# Sequence changes in a minibinder against a Mobiluncus mulieris PIN family toxin

The target is the PIN family toxin component of a toxin-antitoxin system from Mobiluncus mulieris.

Target sequence: MFSAVLDTSVLYPSLLRDVLLELAWEKVYRPVWSDRILQELDAVIRRRHSHQTDMDVDSYITRLISRMNKAFPDALTADVRELELDLPDPKDVHVVACAEAGHAEAIITRNLKDFPPAALPQDIRAIPPDAFLLDSLDMNPQLFAQALGAIASRSGRHGLPISAFNDLVVHLDRKWCPGLRLTLSEHGF

Starting binder sequence: SKLKELIKLAYKIIDIFGEILEIMISKGFELDDEDRFHLRLAYWDLEEAMNGEDDDEELSEEERIKKVEEAFEELQKAQIKIIKKFLKEEAKK

Co-folded model of the target and the binder:
């Protein structure tokens, strides 16, 4: 099964995270992360949600991390070793170390410029989330559609109607995954 | 902070509209698919703006406020359109 590190930049946007984790739940790929990645996720959520009034941030983070580790017990990589790499930001070296220790073929990241191919081990490549989603859709169109259907059925709040499958597709296409609408249509969805 | 107060106001307006929509539905109003679609997308945009999720780089508080205000205005437009449709239907009775 294809294995990929999910870096903090694809884990902190909640809808993008939901899509990536739902695909992993459908066995499209194996997600990989480390304690350091989860600590970064904790920090960025706290920083960006500091003005939120609709939730207790501490409880939200605790439940999120617990659900991730419970749903994907093989995702948390142990014994991550330090690497000597010349990345543009040395604070990103741990992500590559996670990929090595977790035997991942890829790092899924919104920050592609921080993982230039020349600085990475030969067997690890950085992939932007939209490209990964479109490749996953082409390889597993039925499972991809099932994942989106599950997300759409859960997207509700008092005072808002339940989302339809197409609502989610249009929103993802314009915000997170350009080309998603067209590619789904090509597969009959 | 101004951002915190704006977010608090947005959630209050969302909740109030939910109550209004329940009343309209109890009186026979049917929310058509186009209005439902627009409302749902506007809420996702607002939620992502309020959580600071739609940008790669961390924005200043002023930039965050502007993004939330823009998304909130779009939600309000969608809500008002729906209320106007209800009032027009009531006038036909």
């Amino acid at each position: 099964m294809f294995s990929a590190v999910l870096d903090t930049s694809v884990l902190y946007p909640s809808l993008l995270r939901d899509v990536l984790l739902e695909l992993a739940w459908e066995k499209v790929y194996r997600p990989v992360w480390s304690d350091r990645i989860l600590q970064e996720l904790d920090a960025v959520i706290r920083r960006r949600h500091s003005h939120q009034t609709d939730m207790d941030v501490d409880s939200y983070i605790t439940r999120l991390i617990s659900r991730m580790n419970k749903a994907f017990p093989d995702a948390l990589t142990a014994d991550v070793r330090e690497l000597e790499l010349d990345l543009p930001d040395p604070k990103d070296v741990h992500v590559v170390a996670c990929a090595e220790a977790g035997h991942a073929e890829a790092i899924i990241t919104r920050n592609l410029k921080d993982f230039p191919p020349a600085a990475l081990p030969q067997d690890i490549r950085a992939i932007p989330p939209d490209a990964f989603l479109l490749d996953s859709l082409d390889m597993n169109p039925q499972l991809f559609a099932q994942a989106l259907g599950a997300i759409a059925s859960r997207s509700g709040r008092h005072g808002l109607p339940i989302s339809a499958f197409n609502d989610l597709v249009v929103h993802l296409d314009r915000k997170w995954c350009p080309g998603l609408r067209l590619t789904l249509s090509e597969h009959g969805f | 902070s101004k951002l915190k107060e704006l977010i608090k106001l947005a959630y209050k307006i969302i909740d109030i509209f939910g109550e209004i929509l329940e009343i309209m539905i109890s009186k026979g109003f049917e929310l058509d698919d186009e209005d439902r679609f627009h409302l749902r997308l506007a809420y996702w945009d607002l939620e992502e703006a309020m959580n600071g999720e739609d940008d790669d780089e961390e924005l200043s508080e002023e930039e965050r406020i502007k993004k939330v205000e823009e998304a909130f205005e779009e939600l309000q437009k969608a809500q008002i359109k729906i209320i106007k449709k209800f009032l027009k239907e009531e006038a036909k009775k």

All structures and effects on binding described here are computational predictions, not laboratory measurements.

## 1. Y43E

Binder Y43, in helix 2, rests against target R157 and L160. With Y43E, the binder is expected to bind far less tightly, and the starting design remains the running best.

The glutamate only grazes these residues, and binder Y11 and D15 lose their contacts with target R157. The aromatic ring probably supplies packing against this target loop that a charge complementary to arginine cannot replace.

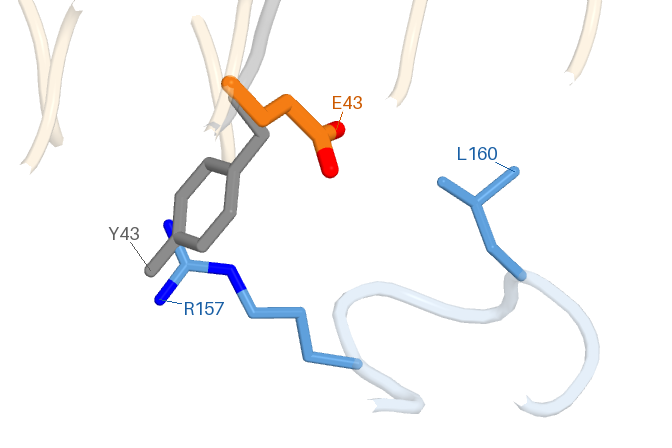
Y43E beside target R157 and L160, with the old side chain in gray, the new one in orange and target residues in blue. The close-ups each come from a single predicted structure, whose polar contacts are dashed; the discussion ignores those that don't recur across predictions.

## 2. E53D

Binder E53, in the loop after helix 2, lies against target P13 and hydrogen-bonds to the backbone and side chain of target S14. If E53D is made, predicted binding falls sharply, and the change is dropped.

The mutant cannot be placed reliably on the target. Aspartate keeps the charge but is one methylene shorter, which suggests that reaching target S14 matters.

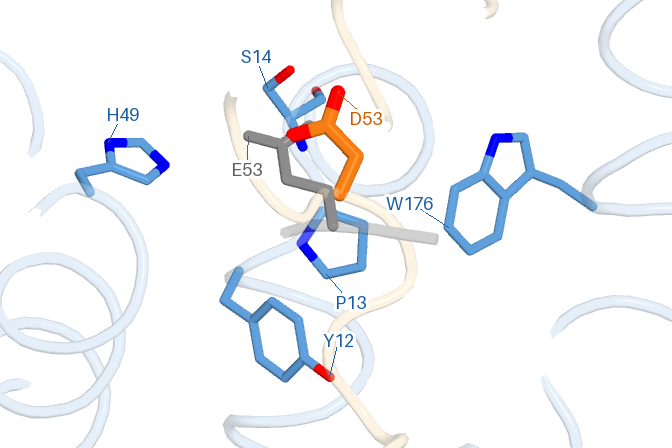
E53D, laid onto the earlier design's pose, with target Y12, P13, S14, H49 and W176.

## 3. D45G

Binder D45, in helix 2, forms salt bridges with target R174 and K175. Compared with the running best, D45G produces much looser predicted binding and is not kept.

No dependable binding pose emerges. Glycine removes the acidic partner of a basic patch on the target and may also destabilize the helix; this mutant cannot separate those effects.

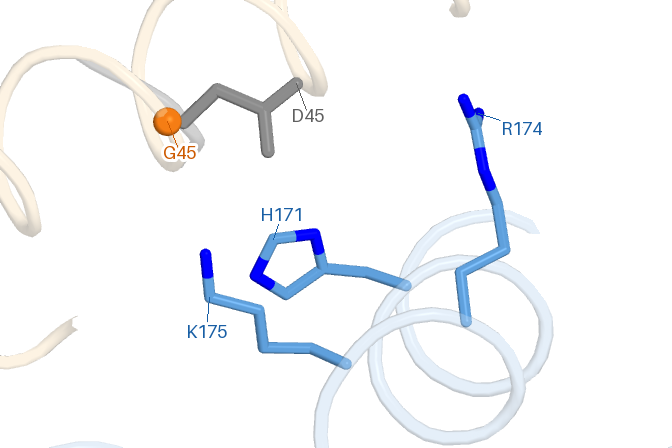
D45G with target H171, R174 and K175.

## 4. R36K

Binder R36, early in helix 2, contacts target P161 and forms a salt bridge with target D167. The predicted result of R36K is poorer binding, so arginine stays.

Despite its matching charge, lysine makes no stable target contact. Binder Y11 and D15 lose target R157, while binder Y11 and I14 gain target H158. The cost may reflect this wider rearrangement more than the missing salt bridge at position 36.

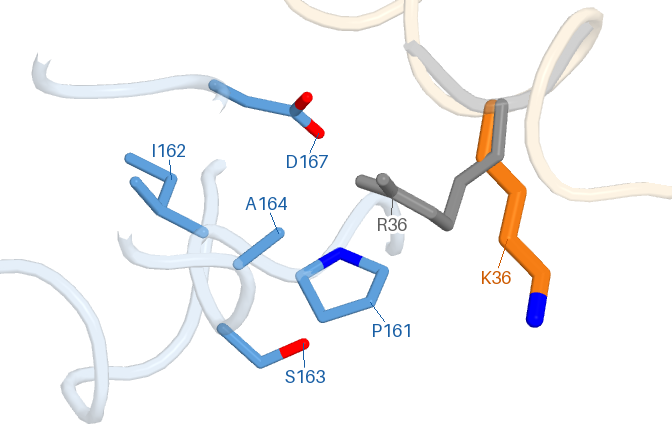
R36K with target P161, I162, S163, A164 and D167.

## 5. K4R

Binder K4, near the start of helix 1, lies against target H51 and T53. The K4R mutant is predicted to engage the target more strongly than the running best does, and takes its place.

Arginine touches the same residues, so the contacts do not explain the gain. Its broad, flat guanidinium group may simply fit this target loop better.

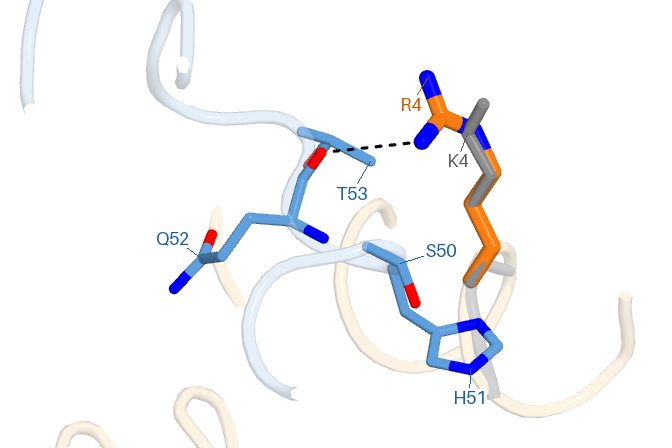
K4R with target S50, H51, Q52 and T53.

## 6. G18S

Binder G18, in helix 1, makes only glancing contact with target H158 and G159. With G18S, the binder is expected to bind much less tightly, and glycine is retained.

Serine now presses against target G159. Farther away, binder D56 loses its salt bridge to target R110, while binder E58 gains one to target R48. Even a small side chain may crowd the target here and shift the binder.

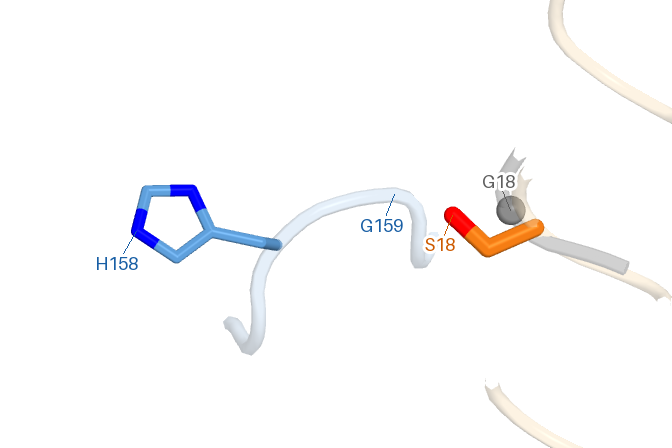
G18S with target H158 and G159.

## 7. L39H

Binder L39, in helix 2, makes nonpolar contact with target L160 and P161. If L39H is made, predicted binding stays about the same, and the running best keeps leucine.

Histidine only brushes those residues. Because the reduced packing has little effect, this position probably contributes little to the interface.

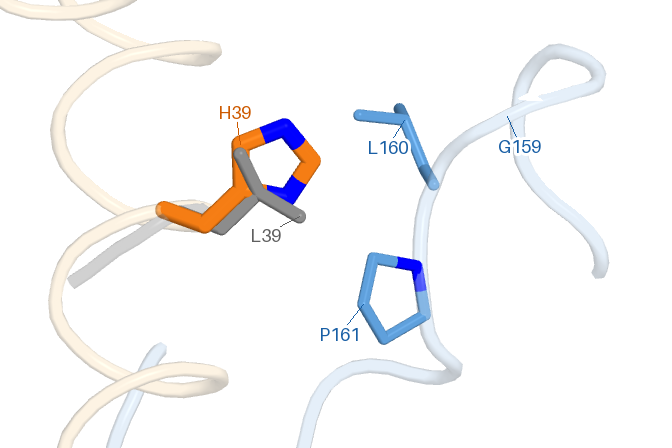
L39H with target G159, L160 and P161.

## 8. D54Q

Binder D54, in the loop after helix 2, forms a salt bridge with target K175. Relative to the running best, D54Q gives far looser computed binding and is discarded.

The mutant's placement is too uncertain for its contacts to be read. Glutamine can hydrogen-bond but is uncharged, so the likely loss is the negative charge beside target K175.

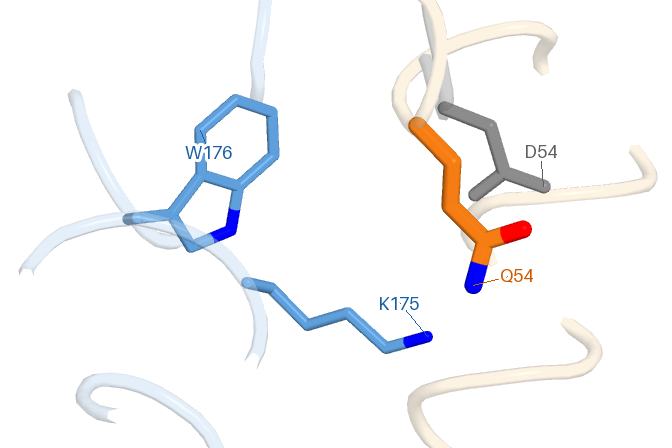
Binder D54Q with target K175 and W176.

## 9. Y11D

Binder Y11, in helix 1, hydrogen-bonds to target Q52 and lies against target Q52, D54 and R157. The predicted result of Y11D is essentially unaffected binding, and the change is not carried forward.

Aspartate instead forms a salt bridge and a backbone hydrogen bond with target R157. These polar contacts may offset the lost packing, and the ring appears dispensable.

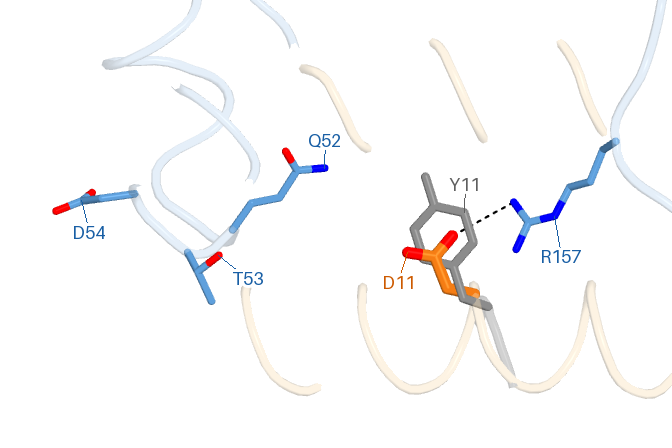
Y11D with target Q52, T53, D54 and R157.

## 10. D56P

Binder D56, in the loop between helices 2 and 3, forms a salt bridge with target R110. The D56P mutant is modelled as engaging the target more strongly than the running best does, so D56P is carried forward with K4R.

Proline sits against target R110, and its backbone hydrogen-bonds to target R48. Binder D54 gains a backbone hydrogen bond to target R110, and binder E58 a salt bridge to target R48. Proline restricts the backbone and may hold the loop in a shape that suits these arginines, outweighing the lost charge.

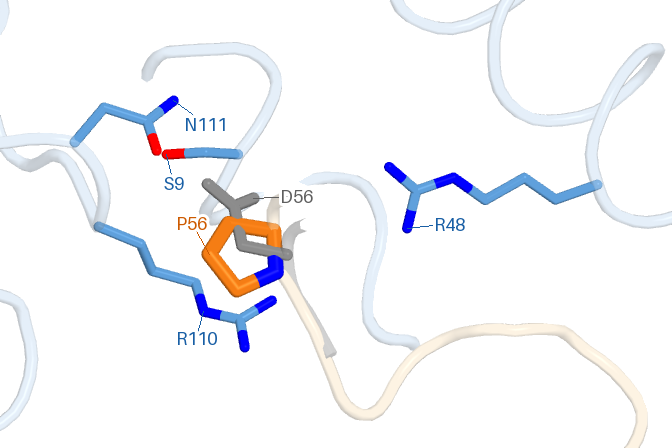
D56P with target S9, R48, R110 and N111.

## 11. Y11K/E58D

Binder Y11 now contacts target Q52 and D54, while binder E58, in the loop, forms salt bridges with target R47 and R48. With Y11K/E58D, the binder is expected to bind more tightly, and both changes join the running best.

Binder K11 keeps the hydrogen bond to target Q52 and adds a salt bridge to target D54; binder D58 preserves the glutamate's contacts. Binder I7 moves from target H51 to Q52, and the backbone of binder E57 bonds to target R48. The new charge pair or a closer-fitting loop could explain the gain, but neither change is tested alone.

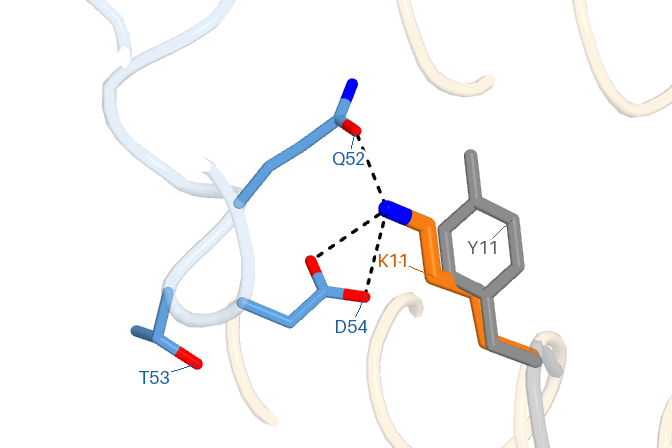
Y11K with target Q52, T53 and D54.

## 12. D45S

Binder D45 still pairs with target R174 and K175 from helix 2. If D45S is made, predicted binding drops steeply, so aspartate stays.

Serine loses those salt bridges and scarcely reaches target H171. Since glycine and serine both fare badly here, the missing negative charge is a likelier common cause than the flexibility of glycine.

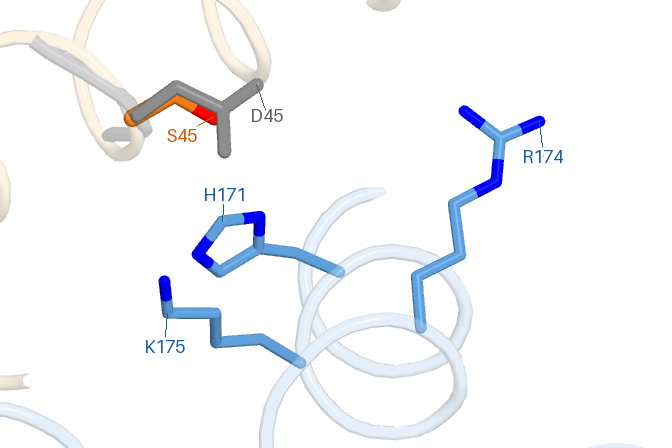
D45S with target H171, R174 and K175.

## 13. R36A

Binder R36 now hydrogen-bonds to the backbone of target I162, besides contacting target P161 and pairing with target D167. Compared with the running best, R36A produces roughly equivalent predicted binding and is not adopted.

Alanine has no lasting target contact, and binder L41 gains contact with target R174. The arginine's interactions therefore seem dispensable. The contacts leave unclear why lysine, tested in an earlier background, fares worse, though alanine's strong helix preference may help.

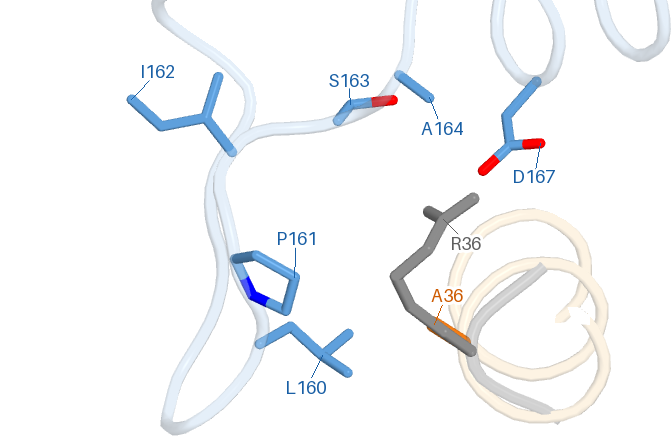
R36A with target L160, P161, I162, S163, A164 and D167.

## 14. E19P/R36Y

Binder E19, in helix 1, has no consistent target contact, whereas binder R36 touches target P161, I162 and D167. The predicted result of E19P/R36Y is much poorer binding, and neither change is kept.

The mutant has no well-defined position on the target. Proline lacks a backbone amide hydrogen and may break helix 1, while tyrosine may be too bulky for its site. Either change, or both, could be responsible.

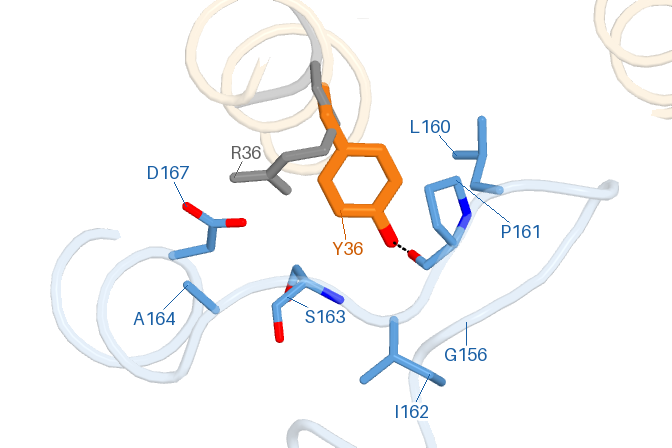
R36Y with target residues including L160, P161, I162 and D167.

## 15. I7P

Binder I7, within helix 1, leans on target Q52. The I7P mutant is predicted to engage the target far less strongly than the running best does, and is set aside.

Proline only skims target H51, and binder R4, L39 and L41 lose contact with target T53, P161 and D167, respectively. Losses this widespread suggest that proline distorts the helix and alters how the binder sits.

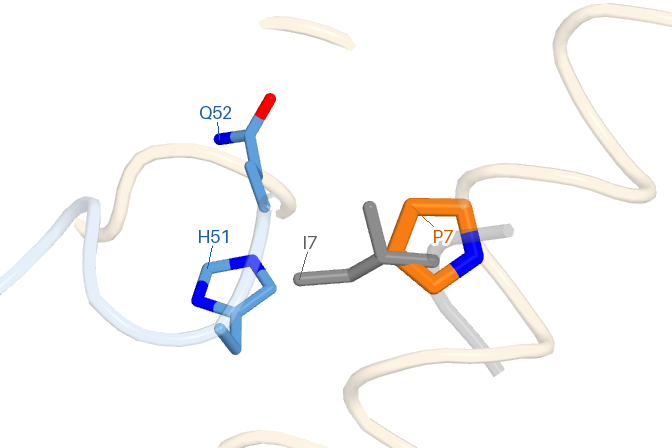
I7P with target H51 and Q52.

## 16. E22D

Binder E22, in helix 1, makes no persistent contact with the target. With E22D, the binder is expected to bind about as tightly, and the running best is unchanged.

Aspartate makes only marginal contact with target H158. Shortening this side chain probably matters little because it lies at the edge of the interface.

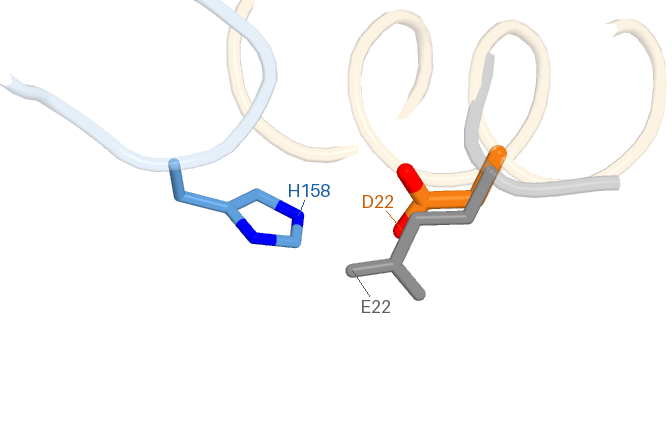
E22D with target H158.

## 17. W44K

Binder W44, in helix 2, lies across target S163, D167, L168 and H171. If W44K is made, predicted binding goes down markedly, and tryptophan is retained.

Lysine touches target L15 and H171 but gives up the tryptophan's other contacts, and a new salt bridge from binder R40 to target D167 does not compensate. A slender, charged side chain probably cannot cover the surface that the indole ring does.

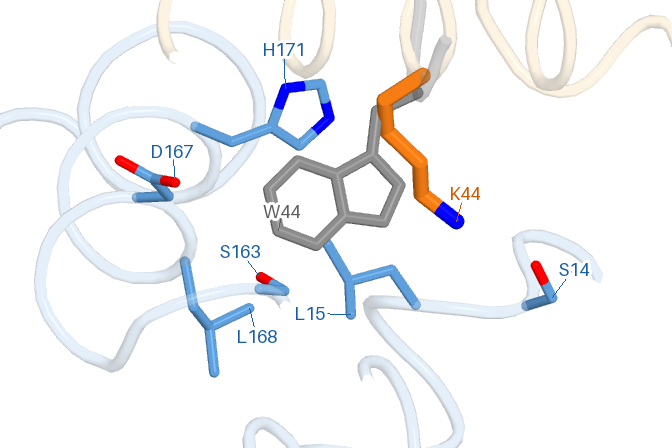
W44K with target S14, L15, S163, D167, L168 and H171.

## Final design and target preferences

The overall best design carries K4R/Y11K/D56P/E58D. It is predicted to bind far better than the starting design, with a confidently modelled interface.

Final binder sequence: SKLRELIKLAKKIIDIFGEILEIMISKGFELDDEDRFHLRLAYWDLEEAMNGEDDPEDLSEEERIKKVEEAFEELQKAQIKIIKKFLKEEAKK

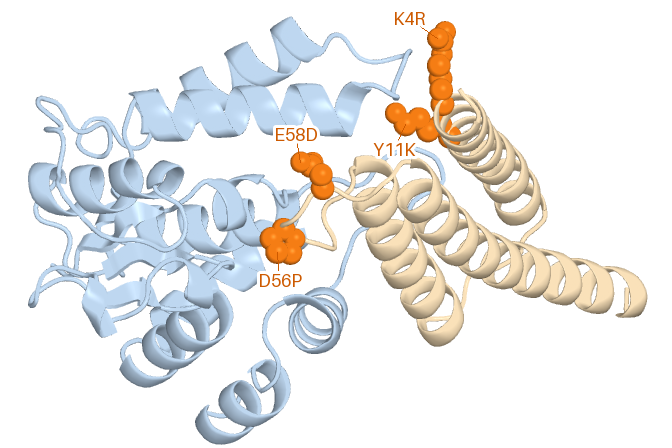
The final complex, with the target in pale blue, the binder in pale orange and side chains that differ from the start as orange spheres.

The predictions favor a binder whose helix 2 combines aromatic packing with negative charge. Binder Y43 covers target L160, binder W44 covers the surface around target L168 and H171, and binder D45 pairs with target R174 and K175. Binder E48 also bonds to this region, although its importance is untested.

In the following binder loop, they favor the reach of glutamate at 53 for target S14, an acid at 54 for target K175, and proline at 56 beside target R48 and R110. Either acid at 58 pairs with target R47 and R48. In helix 1, they favor arginine at 4 and glycine at 18. Lysine at 11 complements target D54, but its predicted benefit is seen only together with E58D.

Binder positions 22, 36 and 39 tolerate aspartate, alanine and histidine, respectively, without predicted gain. The predictions disfavor neutralizing binder D45 or D54, replacing Y43 or W44 with charged residues, adding a side chain at 18, and placing proline within helix 1. They also disfavor E53D and R36K, so conserving charge alone does not preserve predicted binding to this target.